Designing a nanobody against a bacterial dehydrogenase

The target is a bacterial NAD(P)-dependent enzyme of the short-chain alcohol dehydrogenase family, or possibly one domain of it. The site consists of a helical face, a neighbouring strand and nearby loops. The binder is a 121-residue nanobody. All structures and binding effects described here are computed, and none has been measured.

Target sequence: MDVLINSAGIAALAPAEELSLDAWNRTMAVNLSGTFFMSQAVGRHMLAAGRGKIINLASQAASVGLVEHAAYCASKAGVVGLTKVLATEWAGRGVTANCISPTVVLTDLGRKAWAGEKGEAAKREIPVGRFALPREVAGAALFLASGASDMINGADLVVDGGYTIR

Starting nanobody: QVQLQESGGGLVQPGGSLRLSCAASGRFSQIIGMSWFRQAPGKEREFVAVASWTGTSPFYADSVQGRFTVSRDDAKNTVYLQMNSLKPEDTAVYYCAILVLDEGGRVQRYWGQGTQVTVSA

This is the structural model for those sequences.
Amino acid sequence: MDVLINSAGIAALAPAEELSLDAWNRTMAVNLSGTFFMSQAVGRHMLAAGRGKIINLASQAASVGLVEHAAYCASKAGVVGLTKVLATEWAGRGVTANCISPTVVLTDLGRKAWAGEKGEAAKREIPVGRFALPREVAGAALFLASGASDMINGADLVVDGGYTIR
Amino acid sequence: QVQLQESGGGLVQPGGSLRLSCAASGRFSQIIGMSWFRQAPGKEREFVAVASWTGTSPFYADSVQGRFTVSRDDAKNTVYLQMNSLKPEDTAVYYCAILVLDEGGRVQRYWGQGTQVTVSA
């Protein structure tokens, strides 16, 4: 197997002035450190083989400020940044690294977290007018995993219905 | 301090199966992930498999893909390596490694002592 997809993520929501050190550290450790060290371990194998594709799940949070998401936003912006470094350093040895940045994805957790008026208000902020489906993110991942994407490197493939372009 | 307890190794015939386990105990704030490595006599330690504790995408070395499966029990802080269709080339000492956030806010890696797997006719 020559494709790694890093999809780990947690969020600890709090007003920025109330976010605990522990919540910050856990979010950074799982989302950012976890993504890097997984990429490093697998990347050593890919570099030895001379081929591989790394796909890191970032978020709309990597490029916009979301209320109560200080650690989450910081961690996902860090994922975009580290992906560029991997892409730059490893491309000459047959390994590419890219991000996918979705909006809210309608998993079981996403449906619960965004149910009701909060979710309806959030959809109105998205030009397409709805949240993403898991299969739409999977489709982006399949494309980035395929040979059709061989010249795509260090990119952030946005799957957010236009949320972050406005 | 974190401790890893590995078990499940042993002697098995080619084509056989073994299940390794690695249980983490001690003081830590968050498990980030667990990995399996192996070292055959006279060779370098090599990557076998990794599971993110909060992620859902395990990754396997090419040499074990399709034969080995990683799984976990969150309640026991334990990761398993199910090894099927074993070959003599799988003979090695198998090491568990864990990546954690400790209670002091540092990301740390810990290694188990290893468990021997021998595949011979």

Residues are numbered sequentially along each chain, without an antibody numbering scheme. Each round applies one or more swaps to the current lead, the best design so far, and is judged against it.

1. Would the G33M variant be a stronger or a weaker candidate for binding the target? Prediction: stronger. The binder's Gly33, in CDR1, has no lasting contact with the target, whereas methionine reaches the target's Phe37 and Met38. Its flexible, nonpolar side chain probably covers a hydrophobic patch that glycine leaves bare. Elsewhere, the binder's Phe59 trades the target's His45 for Val3. G33M is carried forward.

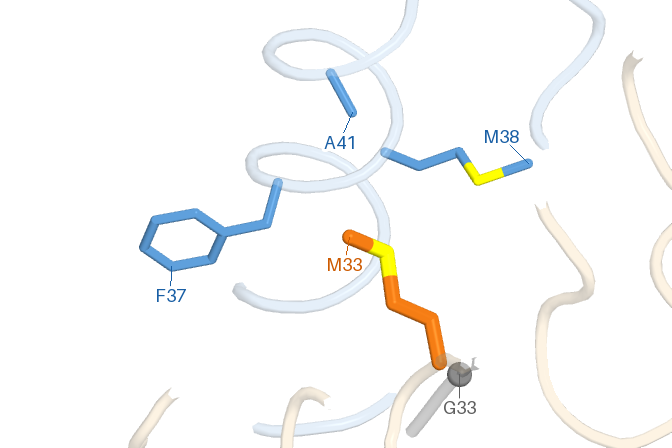
G33M beside the target's Phe37, Met38 and Ala41, with the old side chain in gray, the new in orange and target residues in blue. Only one of the repeated predictions is pictured each time, with dashes for its possible hydrogen bonds; some don't hold up in repeat predictions, and the text doesn't count them.

2. Suppose L101E were introduced. What would happen to binding? Prediction: it would probably weaken greatly. The binder's Leu101, in CDR3, lies against the target's Asn25, Arg26 and Ala29. With glutamate, the binder cannot be placed reliably, so there are no new contacts to read. An acid might seem a good partner for Arg26, but leucine's nonpolar shape apparently matters more. Leu101 stays.

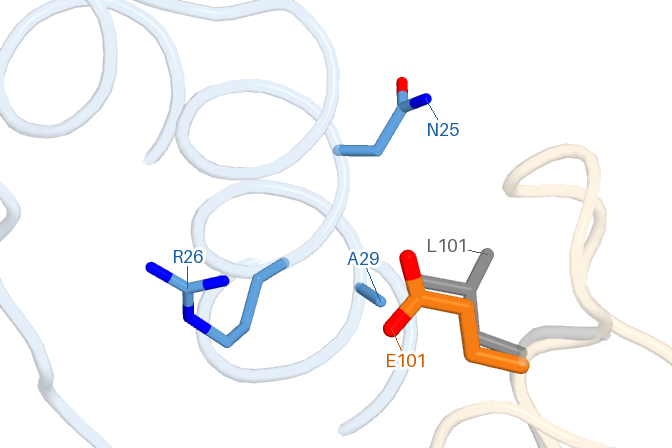
L101E with the target's Asn25, Arg26 and Ala29.

3. What is the expected effect of T56Q? Prediction: enhanced binding. The binder's Thr56, in CDR2, only grazes the target's Ile5, Ser7 and Ala8. Glutamine hydrogen-bonds to the backbone of Ile5 and Ser7, plausibly because its amide reaches farther. The binder's Trp53 also picks up the target's Ala8 and Gly34, although some CDR1 contacts with Arg26 and Val30 lapse. T56Q joins the lead.

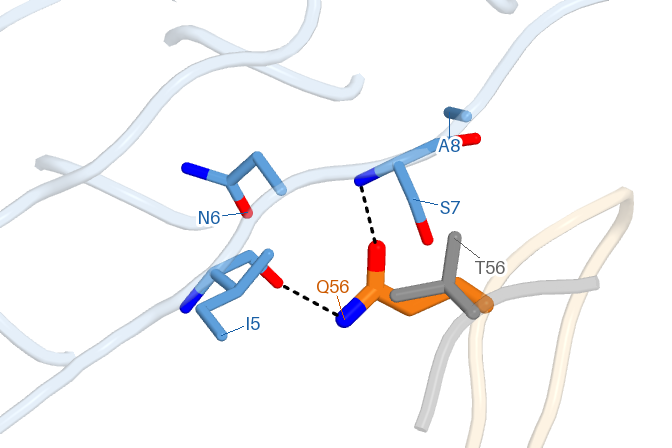
T56Q with the target's Ile5, Asn6, Ser7 and Ala8.

4. If Q30D, M34A and S52L went in together, would the complex be more or less stable? Prediction: more stable. In the binder's CDR1, Gln30 hydrogen-bonds to the target's Arg26, and aspartate turns this into a salt bridge. Binder position 34 has no steady contact as either methionine or alanine. In CDR2, Leu52 meets the target's Gly34 and Met38, where serine had no firm hold in the current lead. Charge pairing and added packing are both plausible benefits, but no single swap can take the credit. All three are kept.

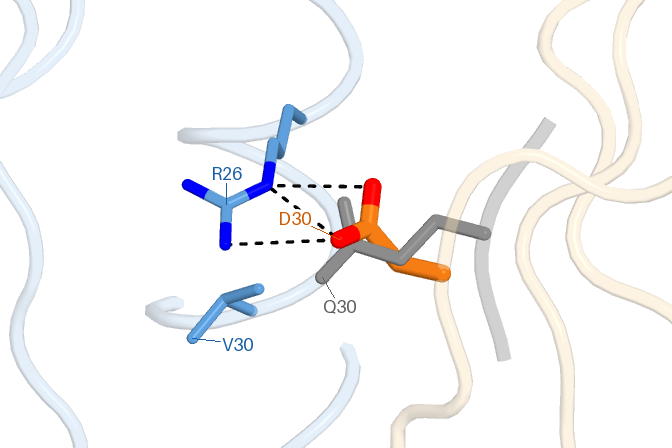
Q30D with the target's Arg26 and Val30.

5. If A51S, L99A and L101T were made together, would you call the result a stronger or weaker binder? Prediction: much weaker. The binder's Ala51, in CDR2, merely brushes the target's Met38. In CDR3, Leu99 rests on the target's Phe37, and Leu101 on Asn25, Arg26 and Ala29. The variant has no dependable binding arrangement. Losing two leucines' worth of nonpolar surface is a likely cause, though the three effects cannot be separated. None is kept.

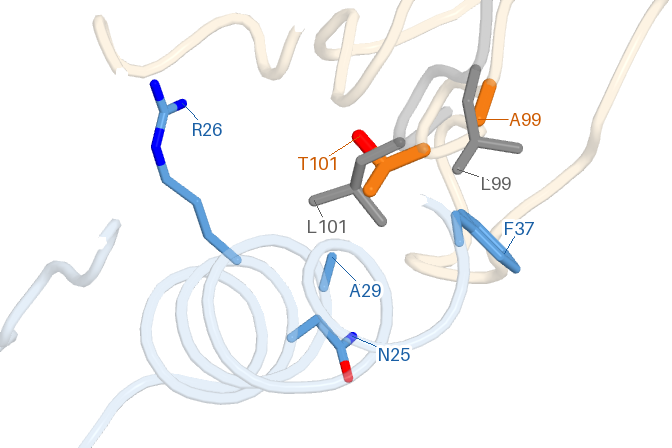
L101T and L99A with the target's Asn25, Arg26, Ala29 and Phe37.

6. Would the I32L variant be a stronger or a weaker candidate? Prediction: weaker. The binder's Ile32, in CDR1, touches the target's Ala29 and Val30, while leucine keeps only Ala29. The binder's Asp30 also loses its packing against Arg26, and Leu101 loses Asn25. Moving the side-chain branch may loosen the fit along the helix in this design. Ile32 stays.

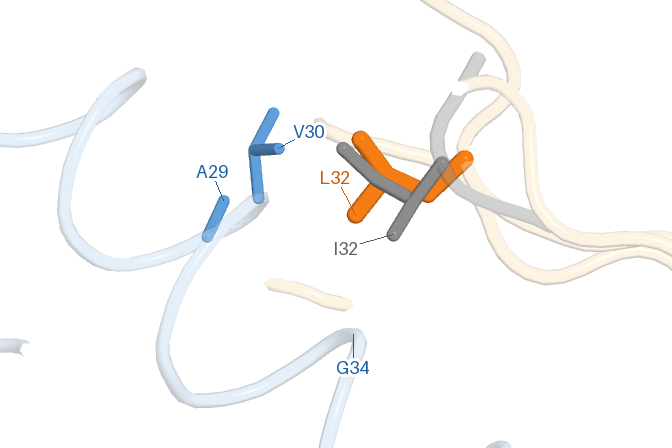
I32L with the target's Ala29, Val30 and Gly34.

7. Suppose L52V were introduced. What would happen to binding? Prediction: it would probably weaken sharply. The binder's Leu52 spans the target's Gly34 and Met38, but valine touches only Met38. New contacts from the binder's Phe47 and Val107 do not compensate. Valine branches at the beta carbon, right beside the backbone, and bulk there may suit this spot poorly. The lead is unchanged.

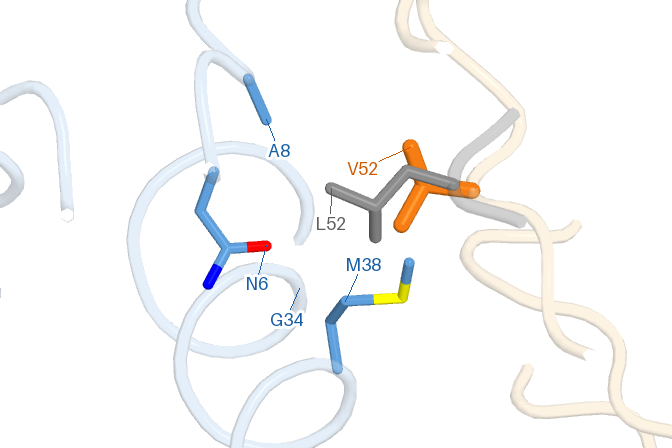
L52V with the target's Asn6, Ala8, Gly34 and Met38.

8. What effect on binding is expected from Q56T? Prediction: an enhancement. In the current lead, the binder's Gln56 only skims the target's Ile5 and Ser7, without the hydrogen bonds of round 3. Threonine settles against Asn6 and Ser7. The round 4 swaps may have altered how CDR2 sits, so that a shorter side chain now fits better. Q56T is adopted, restoring the starting residue.

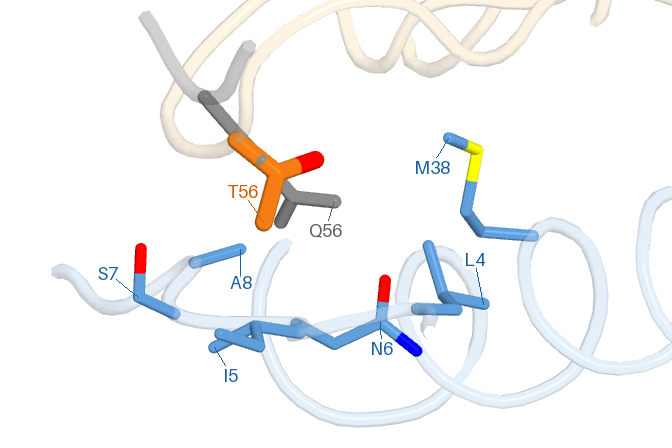
Q56T with the target's Leu4 through Ala8, and Met38.

9. With L101I, would the complex be more or less stable? Prediction: far less stable. Isoleucine keeps the target's Arg26 and Ala29 but loses Asn25, and the binder's Ile32 slips off Val30. These changes look modest for so large an effect. Because the two side chains match in size and are both nonpolar, the position seems sensitive to shape. Leu101 stays.

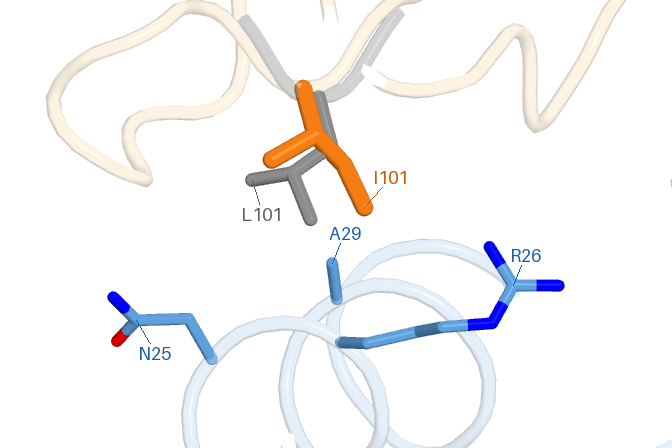
L101I with the target's Asn25, Arg26 and Ala29.

10. If L52I were made, would the result be a stronger or weaker binder? Prediction: much weaker. Isoleucine keeps the target's Met38 and exchanges Gly34 for Ala8, while the binder's Ile32 again loses Val30. Isoleucine shares valine's beta branch, which supports the idea that bulk near the backbone is unwelcome here. The swap is dropped.

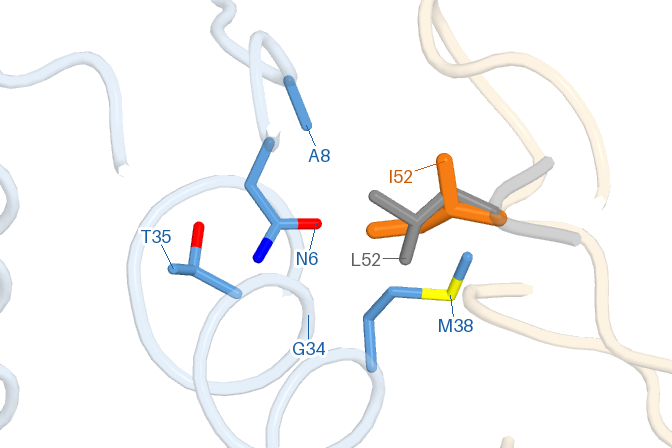
L52I with the target's Asn6, Ala8, Gly34, Thr35 and Met38.

11. Would the L52G variant be a stronger or a weaker candidate? Prediction: stronger. Glycine gives up leucine's contact with the target's Gly34 and hardly reaches Met38. The binder's neighbouring Trp53, however, gains the target's Ala8, Ile10 and Arg26, while Val50 loses Ala41 and Leu101 loses Asn25. Extra room or backbone freedom probably lets the large indole ring settle in. This also suggests that valine and isoleucine suffer from their shape more than from lost contact. L52G is carried forward.

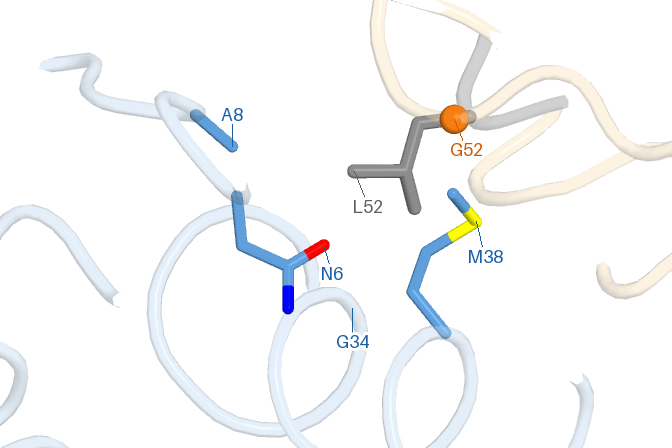
L52G with the target's Asn6, Ala8, Gly34 and Met38.

12. Suppose F59I were introduced. What would happen to binding? Prediction: it would probably weaken. The binder's Phe59, in CDR2, touches the target's Val3, Leu4, Val42, His45 and Met46. Isoleucine retains only Leu4 and Val42. The broad aromatic ring seems to bridge strand and helix in a way that a smaller aliphatic group cannot. Phe59 stays.

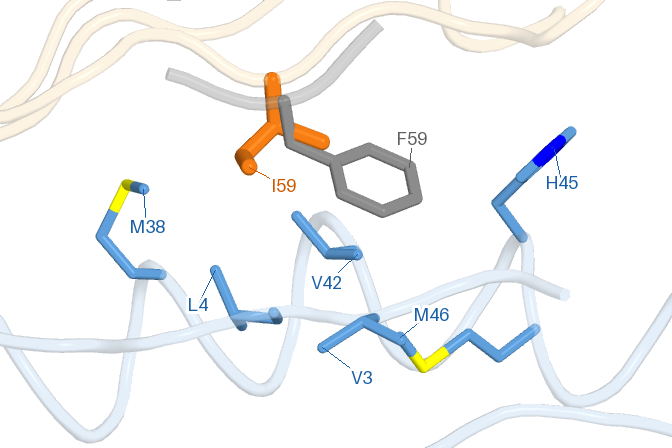
F59I with the target's Val3, Leu4, Met38, Val42, His45 and Met46.

13. What is the expected effect of L101G? Prediction: greatly diminished binding. The binder's Leu101 lies against the target's Arg26 and Ala29. With glycine, the nanobody adopts a different pose, in which this position only brushes the target's Thr107. Leucine therefore appears to help anchor the whole arrangement, and it is retained.

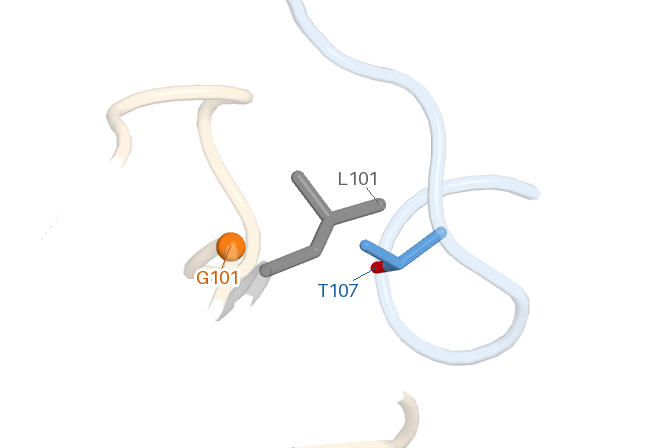
L101G near the target's Thr107, with the old binder laid onto the new pose.

14. If V50T went into the binder, would the complex be more or less stable? Prediction: less stable. Valine and threonine at this CDR2 position both contact the target's Met38. The binder's Gly55 and Thr56 gain backbone hydrogen bonds to the target's Ser7, and Thr56 trades Ala8 for Asn6. The contacts alone do not explain the decline, but a hydroxyl may be costly to bury against methionine. Val50 stays.

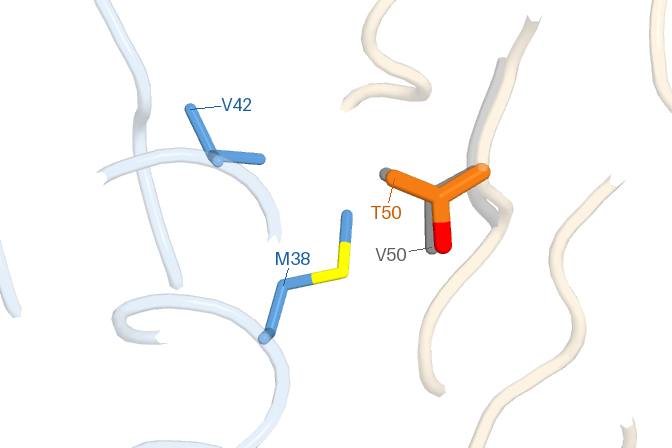
V50T with the target's Met38 and Val42.

15. If I32L were made in the current lead, would you call the result a stronger or weaker binder? Prediction: neither; it is comparable. This time leucine preserves both of isoleucine's contacts, with the target's Ala29 and Val30. The binder's Met33 gains Ala41, while Val107 loses Ala29. The contrast with round 6 suggests that this swap's cost depends on the surrounding design. The lead keeps Ile32.

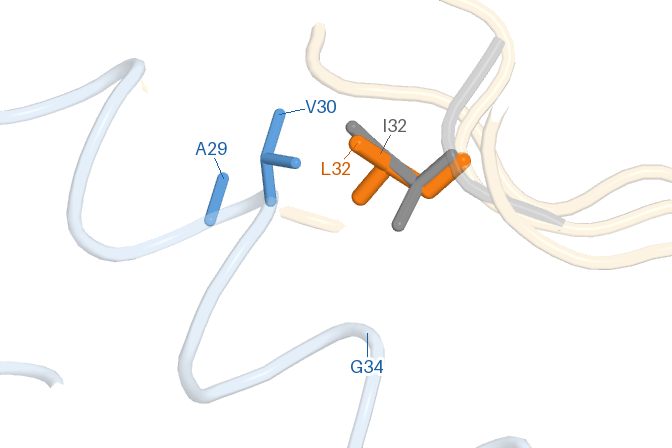
I32L in the later lead, with the target's Ala29, Val30 and Gly34.

The best design overall comes from round 11 and differs from the start by Q30D, G33M, M34A and S52G. It is predicted to bind far better than the starting nanobody, with a confidently modelled interface.

Final nanobody: QVQLQESGGGLVQPGGSLRLSCAASGRFSDIIMASWFRQAPGKEREFVAVAGWTGTSPFYADSVQGRFTVSRDDAKNTVYLQMNSLKPEDTAVYYCAILVLDEGGRVQRYWGQGTQVTVSA

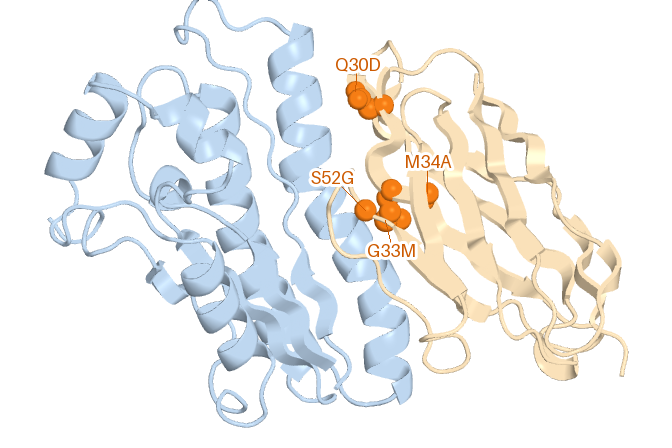
The final complex, with the target in pale blue, the binder in pale orange and side chains that differ from the start as orange spheres.

What does this target want from a binder? The predictions favor well-fitted nonpolar side chains along its helical face. These include Met33 against the target's Phe37 and Met38, Val50 against Met38, and Ile32, or leucine in the final setting, against Ala29 and Val30. Leu101, beside the target's Arg26 and Ala29, is preferred to every replacement tried. The ring of Phe59 links helix and strand, and glycine at 52 appears to let Trp53 reach the target's Ala8 and Ile10. Position 56 takes a polar residue whose best length depends on context.

The modelled interface also uses the binder's Leu99 against the target's Phe37, and salt bridges from Asp30 to the target's Arg26 and from Asp62 to its Arg51, though none of these is tested alone. Like charges remain close, with the binder's Asp62 near the target's Asp2 and its Arg109 near the target's Arg44, at an unknown cost. The predictions argue against beta-branched valine or isoleucine at binder position 52, a polar threonine at 50, a smaller aliphatic group at 59, and giving up the leucine at 101.